The nanobody covers a mostly helical surface of the CheA histidine kinase from Halobacteria, where a methionine-rich hydrophobic patch adjoins polar and acidic side chains. All structures and effects described here are computational predictions, assessed at the binding interface rather than measured.

Target sequence: MGLKVDVRKLDLFNQMAKEGSGTVAENLGQLTGLDATVRTSQINFLDIEDVKTHIGDDKGVGIYVELNEPPYGYVLFLLEPADSKQMASAMMGGMGEPSEGEGFSDMERSAMQEIGNIMTSAFIDGWANVLETTIDMGTPNFVFGPADGIIDEMGGWPDSDLVFVVDSRITVDDGDLGMTVYTFPELEDLVALIQDIDLDTDVAKDTEASDILD

Starting nanobody: EVQLVESGGGVVQPGGSLRLSCAASGFIDGVISMYWYRQAAGIERELIASIFKDGATIYADSVKGRFTISRDNSENTMYLQMNSLRAEDTGLYYCVKYGRSRSGGGGIRARLHWGQGTLVTVSS

The two are predicted to dock like this:
């Protein structure tokens, strides 16, 4: 049994990822003074083990949030620890040196939590505008540890082999810093939302869709 | 309509105290994160105090121990209590809020909003 997605709606998924990531980059630039840019977003259907293999097990910083309304699922921002410490310092206006060692100080965790609130709200507001709705989300979680373990901590992955994944890369200061945004919406709930949207594009008007996925 | 209205600025002698207020309205969700910036003549704006969504506070070294940022339980008002004021604290003080508002096109956008500023003058 396959999930059916109108071909015209696949372009809408791309718009959501671009709008969300672009809003994150804009807000980061305003708040930190860092020059942020977005590369092209990608849409994938992957099993969760392939996601974990791609992410790897090097230590990373995850900031993730669960969505409390359709499309549900998760948004994860994944950073290298050194990049995370630099961003935390920028959020604090440069008012302290990054802490020594591998761990994060309480203030660095709070700064990254604040950055997480900003990034997740900006990303989701970009989605909500495309979907013509509002989307409530939980409080972001800060996790430091092996990157693939962050995926396990999020939990709730389906017994089926495939998850719907949208990933975007955000770079800062000409690539000196970076993060990857992964989104894991519940695909059926996302499809239901976008079926109610009046598509006003030439591609959408000219496309007759029957079956897109099995 | 989004509004940030600062008040409480004025003239005070060194060693004195002032309390600044910032009333926020027109945002779609409650006050999440708020900041105080100041600008002395001829100098770039500087971030002096922050209060994050989780309630954590951060202060510039120049004001730490003398200034306290807080917010009202109503979630609509932020304060900056300024004690032991010095001549170098003179400047224009801005309230800044990150929050969601409805754009002119009907969409919702989270962004920074700036107040007009309130002047603090510390002189004998």
């Amino acid at each position: 049994m396959g999930l059916k997605v109108d071909v015209r709606k696949l372009d809408l998924f791309n718009q959501m990822a671009k709008e969300g990531s672009g809003t994150v980059a804009e807000n980061l630039g305003q708040l930190t003074g860092l020059d942020a840019t977005v590369r092209t977003s990608q849409i994938n259907f992957l099993d969760i083990e392939d996601v974990k293999t791609h992410i790897g097990d090097d230590k990373g910083v995850g900031i993730y949030v669960e969505l409390n309304e359709p499309p549900y699922g998760y948004v994860l921002f994944l950073l290298e620890p050194a990049d995370s410490k630099q961003m935390a310092s920028a959020m604090m206006g440069g008012m302290g040196e990054p802490s020594e060692g591998e761990g994060f100080s309480d203030m660095e965790r709070s700064a990254m939590q604040e950055i997480g609130n900003i990034m997740t709200s900006a990303f989701i507001d970009g989605w909500a505008n495309v979907l013509e709705t509002t989307i409530d989300m939980g409080t972001p979680n800060f996790v430091f540890g092996p990157a693939d373990g962050i995926i396990d901590e999020m939990g709730g992955w389906p017994d089926s082999d495939l998850v719907f994944v949208v990933d975007s890369r955000i770079t800062v200061d000409d690539g000196d810093l970076g993060m990857t945004v992964y989104t894991f919406p519940e695909l059926e709930d996302l499809v239901a939302l976008i079926q109610d949207i009046d598509l006003d594009t030439d591609v959408a008007k000219d496309t007759e869709a029957s079956d897109i996925l099995d | 309509e989004v509004q940030l209205v600062e008040s409480g600025g004025g003239v005070v002698q060194p060693g004195g105290s002032l309390r600044l207020s910032c009333a926020a309205s027109g945002f779609i969700d409650g006050v999440i994160s708020m900041y105080w910036y100041r600008q002395a003549a001829g100098i770039e704006r500087e971030l002096i105090a922050s209060i994050f969504k989780d309630g954590a506070t951060i202060y510039a070294d120049s004001v730490k121990g003398r200034f306290t940022i807080s917010r009202d339980n109503s979630e609509n008002t932020m304060y900056l209590q300024m004690n032991s004021l010095r001549a170098e604290d003179t400047g224009l003080y801005y309230c800044v809020k990150y929050g969601r508002s409805r754009s002119g096109g009907g969409g919702i956008r989270a962004r920074l909003h700036w107040g007009q500023g309130t002047l603090v003058t510390v002189s004998s």

Numbering is sequential along each chain, not by an antibody scheme. Initially, CDR1 and CDR2 lie around target M91 and E114, while CDR3 reaches target N27, I118 and D125. Changes are always in the binder, and the residues they contact belong to the target.

The first mutant carries R109K and A110S in CDR3. R109 only brushes target T23 and D125, while the A110 backbone hydrogen-bonds to N27 and D125. The pair is predicted to be beneficial and becomes the baseline. K109 forms a salt bridge with target E26, and binder S110 keeps the backbone bonds, packs against S121 and adds a hydrogen bond to D125. Either new link to an acidic residue could explain the gain.

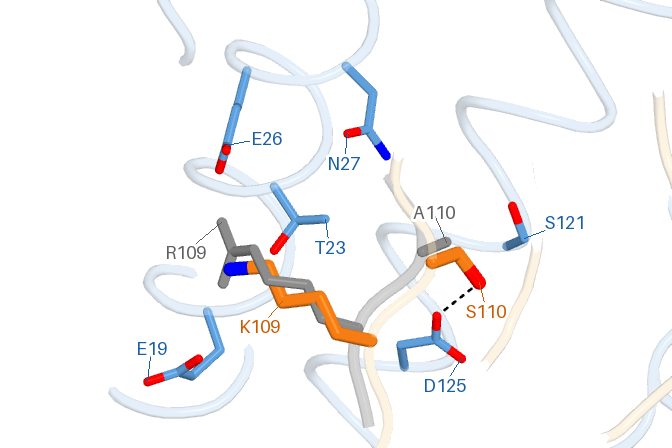
R109K and A110S (old side chains gray, new orange) beside target E26, N27, S121 and D125 (blue). Dashes in these pictures mark polar contacts in a single prediction; the description keeps to bonds found in a majority of the models.

The next mutant combines K53Q and L112W. The backbone of K53, in CDR2, bonds to target E114, and L112, in CDR3, rests on Q30 and L31. The result is predicted to be neutral, so the baseline stays. Q53 preserves the backbone bond and W112 additionally reaches target I118, but losses elsewhere, including the bond from binder Y98 to target S121, may offset this.

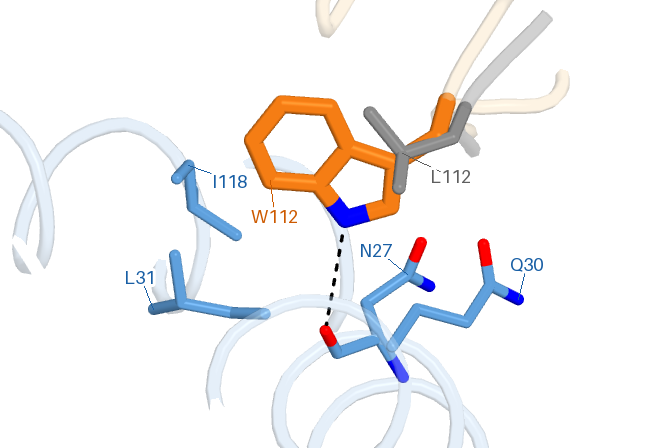
L112W with target N27, Q30, L31 and I118.

Y35H and Y98M replace two tyrosines. Y35, in CDR1, lies against target L31, while Y98, in CDR3, packs against N27 and I118 and hydrogen-bonds to N27, S121 and the I118 backbone. This mutant comes out far behind in the prediction. It cannot be placed reliably, perhaps because methionine has neither the ring nor the hydroxyl of Y98.

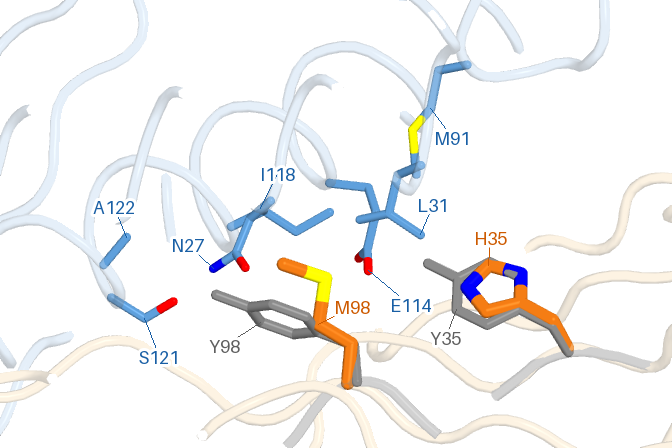
Y35H and Y98M overlaid on the baseline's pose, with target N27, L31, I118 and S121.

G107H alters a CDR3 glycine that grazes target N129, and K109R returns the lysine paired with target E26 to arginine. The combination is predicted to be beneficial, and both changes join S110 in the baseline. H107 packs against N129, R109 holds the salt bridge while bonding to T23, and binder K53 gains contact with target N117. Both changes plausibly contribute.

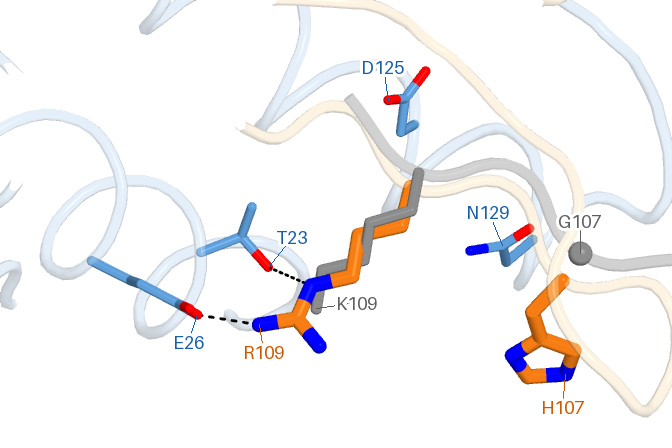
G107H and K109R with target T23, E26, D125 and N129.

A56I comes with I108N. A56, in CDR2, skims target M107 and S110, whereas I108, in CDR3, leans on D125 and bonds through its backbone to N129. The pair is predicted to be strongly deleterious. No dependable complex emerges, so crowding at position 56 and lost nonpolar packing at 108 remain conjectures.

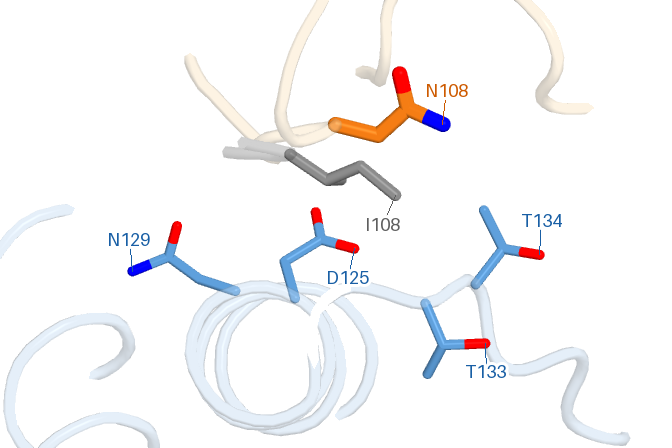
I108N with target D125, N129, T133 and T134.

I108M changes the same isoleucine, and L112G removes the side chain resting on target Q30 and L31. The mutant falls far behind in the prediction. M108 scarcely reaches D125 and loses the N129 bond, while G112 offers only a backbone bond to Q30. Lost packing and a more flexible CDR3 probably outweigh the contacts gained in CDR1.

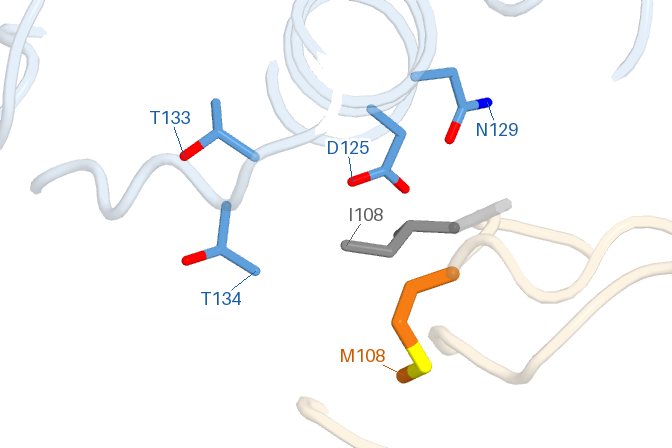
I108M beside target D125 and N129.

K53Y and I108E alter the lysine touching target E114 and N117 and the isoleucine on D125. Together they are predicted to be deleterious. Y53 keeps its contacts and adds target T139, but E108 makes little contact with D125, and both it and binder H107 lose their hold on N129. Repulsion between E108 and the acidic D125 is a likely cause.

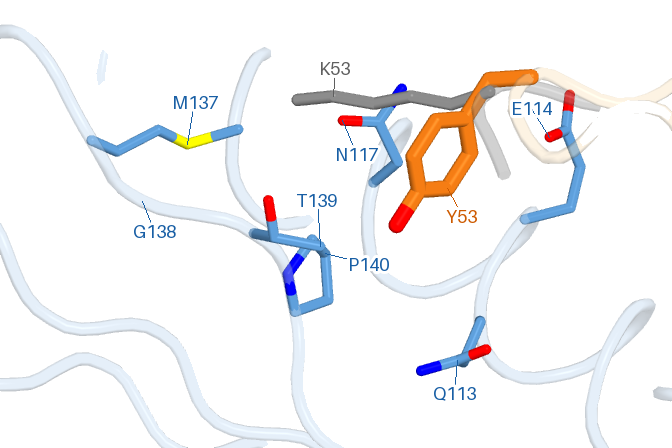
K53Y with target E114, N117 and T139.

S33E replaces a CDR1 serine hydrogen-bonded to target E114, and R109I replaces the arginine engaging T23 and E26. The prediction puts this mutant far behind. E33 brings its negative charge close to that of E114, and I109 loses both polar links. Each change appears poorly suited to an acidic surface.

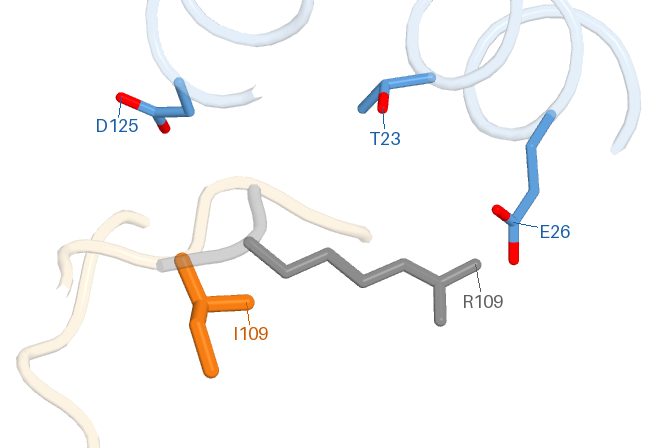
R109I with target T23, E26 and D125.

Y35F removes the hydroxyl from the tyrosine on target L31, while R111H changes a CDR3 residue in marginal contact with N27. The mutant is predicted to be deleterious. F35 packs against target M91 instead, H111 remains peripheral, and binder Y98 and R100 lose their bonds to target S121 and I135. The hydroxyl may help seat the binder, although its effect is not isolated.

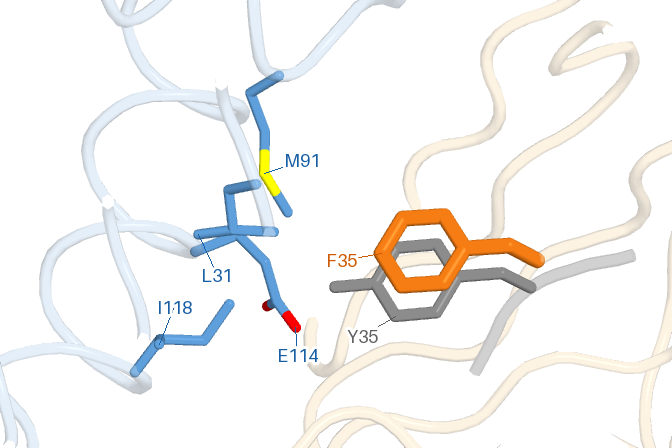
Y35F with target L31, M91, E114 and I118.

Y35Q changes that tyrosine again, alongside S110E at the binder serine that contacts target N27, S121 and D125. The predicted effect is strongly deleterious. The binding geometry is uncertain, but a larger, negative side chain beside D125 would be expected to fit badly, and losing the ring at 35 may add to the cost.

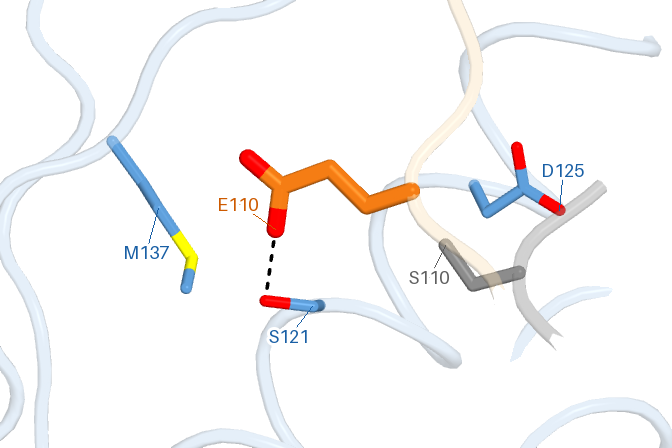
S110E with target S121, D125 and M137.

I58F alters a CDR2 residue nestled against target M92, M95 and M107, and I108P alters the contact with D125 and N129. This pair comes out far behind in the prediction. F58 loses M95, while P108 gives up both contacts and only grazes T134. Proline may distort the loop, and the phenyl ring may fit the methionines poorly.

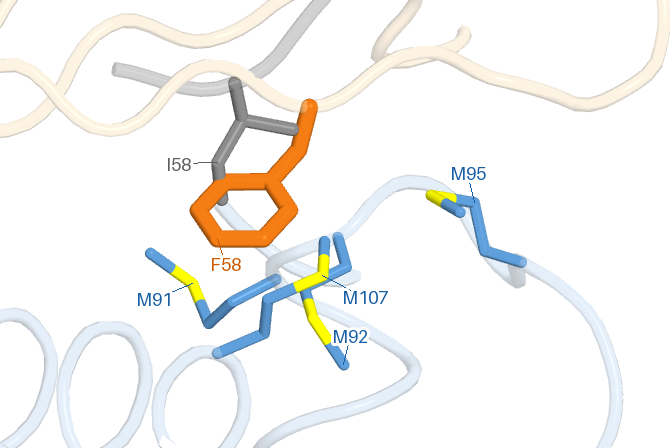
I58F with target M91, M92, M95 and M107.

I58W revisits the methionine patch, while L112N replaces the leucine on target Q30 and L31. The changes are predicted to be strongly deleterious. With no trustworthy arrangement to inspect, excess bulk at 58 and lost hydrophobic contact at 112 are both possible reasons.

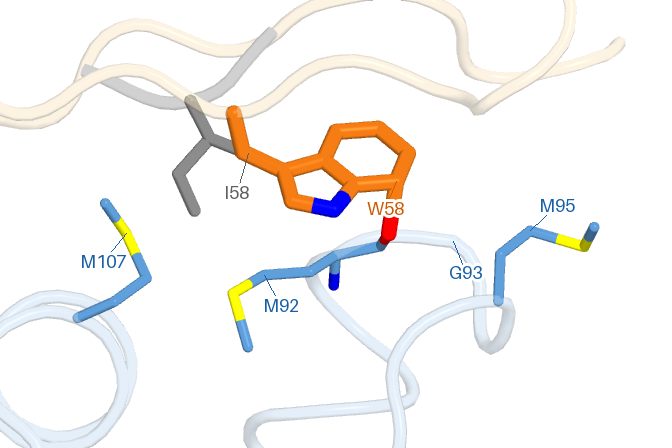
I58W with target M92, M95 and M107.

Y98S and R109Y replace the tyrosine engaging target N27, I118 and S121 and the arginine engaging T23 and E26. The mutant lands far behind in the prediction, and its position on the target is unresolved. Serine is presumably too short to stand in for Y98, and tyrosine lacks the charge for a salt bridge.

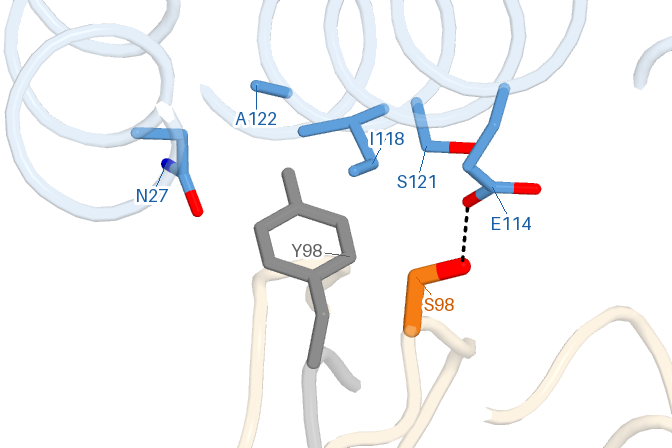
Y98S with target N27, I118 and S121.

R100Y is paired with R111H. In CDR3, R100 forms a salt bridge with target D125 and bonds to the I135 backbone, whereas R111 merely brushes N27. The pair is predicted to be strongly deleterious and yields no reliable complex. Because the earlier mutant containing R111H fares less badly, suspicion falls mainly on the loss of R100.

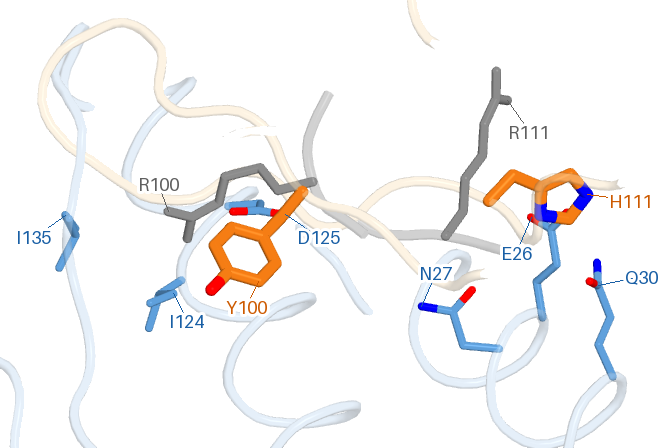
R100Y and R111H overlaid on the baseline's pose, with target N27, D125 and I135.

F52L and Y59A both lie in CDR2. F52 sits against target M91, S110, A111 and E114, while Y59 hardly meets M95. The prediction leaves this mutant far behind, without a well-defined placement. Leucine may fail to cover the surface under the phenyl ring, though Y59 could also support the loop.

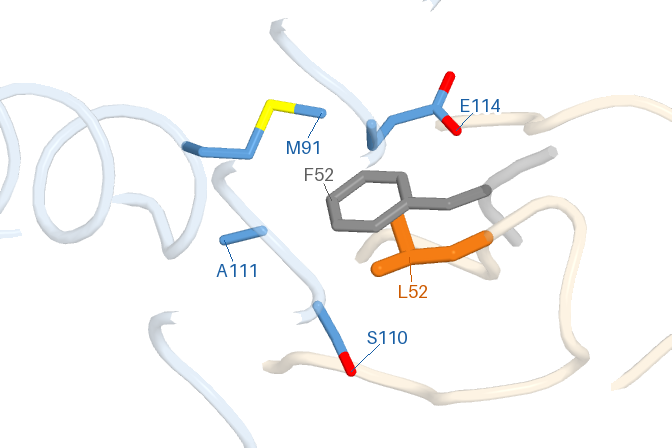
F52L with target M91, S110, A111 and E114.

Y35G and I108R replace the side chains lying on target L31 and D125, respectively. They are predicted to be strongly deleterious, and the new contacts cannot be assigned. Glycine probably leaves a cavity, and any attraction between arginine and D125 appears insufficient to compensate.

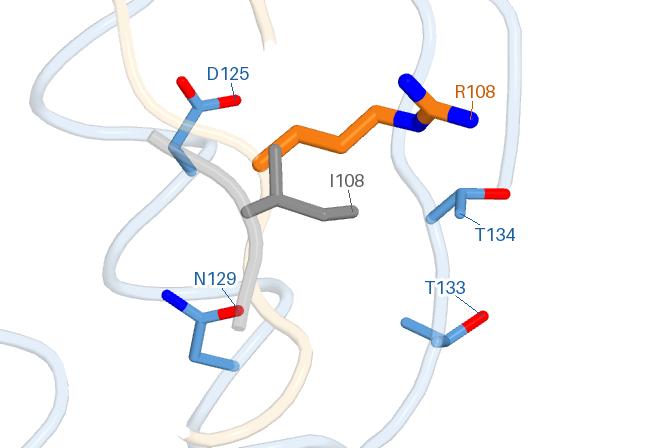
I108R overlaid on the baseline's pose, with target D125 and N129.

I32Y changes a CDR1 residue with no consistent target contact, and I58V shortens the side chain against M92, M95 and M107. This mutant comes out ahead in the prediction, and both changes are kept. Y32 still lacks a steady partner, and V58 retains only M92. Elsewhere, binder S33 and Y35 gain packing on target E114 and M91, and binder R111 forms a salt bridge with E26, although other contacts are lost. The binder may settle differently, but the contacts at the changed positions do not explain the gain.

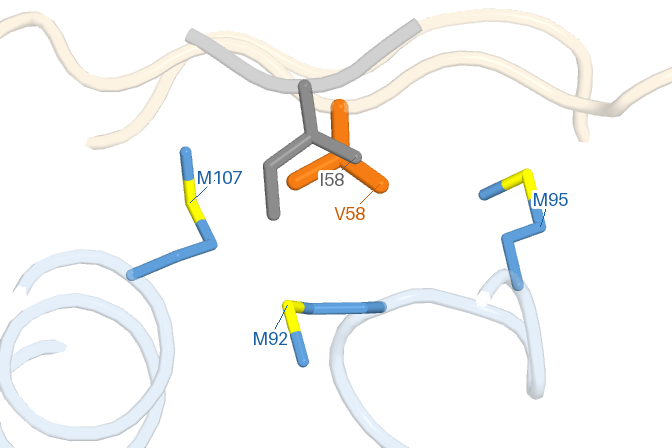
I58V with target M92, M95 and M107.

This last mutant is the best design overall and comes out far ahead of the start in the prediction. It carries I32Y, I58V, G107H and A110S, with arginine restored at 109.

Final nanobody: EVQLVESGGGVVQPGGSLRLSCAASGFIDGVYSMYWYRQAAGIERELIASIFKDGATVYADSVKGRFTISRDNSENTMYLQMNSLRAEDTGLYYCVKYGRSRSGGGHIRSRLHWGQGTLVTVSS

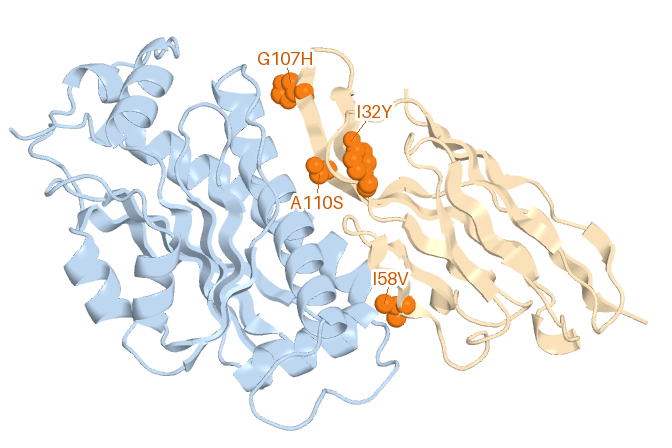
The final complex, with the target pale blue, the binder pale orange and side chains that differ from the start as orange spheres.

The predictions favor a binder that meets this target's acidic residues with positive charges and small hydrogen-bonding groups: R100 and S110 at target D125, S33 at target E114, and a basic residue at 109 or 111 near target E26. They favor aromatic rings at binder Y35, F52 and Y98, covering target L31, M91 and I118, and aliphatic side chains around them: a compact valine at 58 by the methionines, leucine at 112, and isoleucine at 108, which lies with H107 by target N129. Since changes come in pairs, these individual preferences are inferences. The features to avoid, on the same evidence, are acidic side chains facing target E114 or D125, bulky rings at 58, and replacements that give up the central aromatic residues, R100 or I108.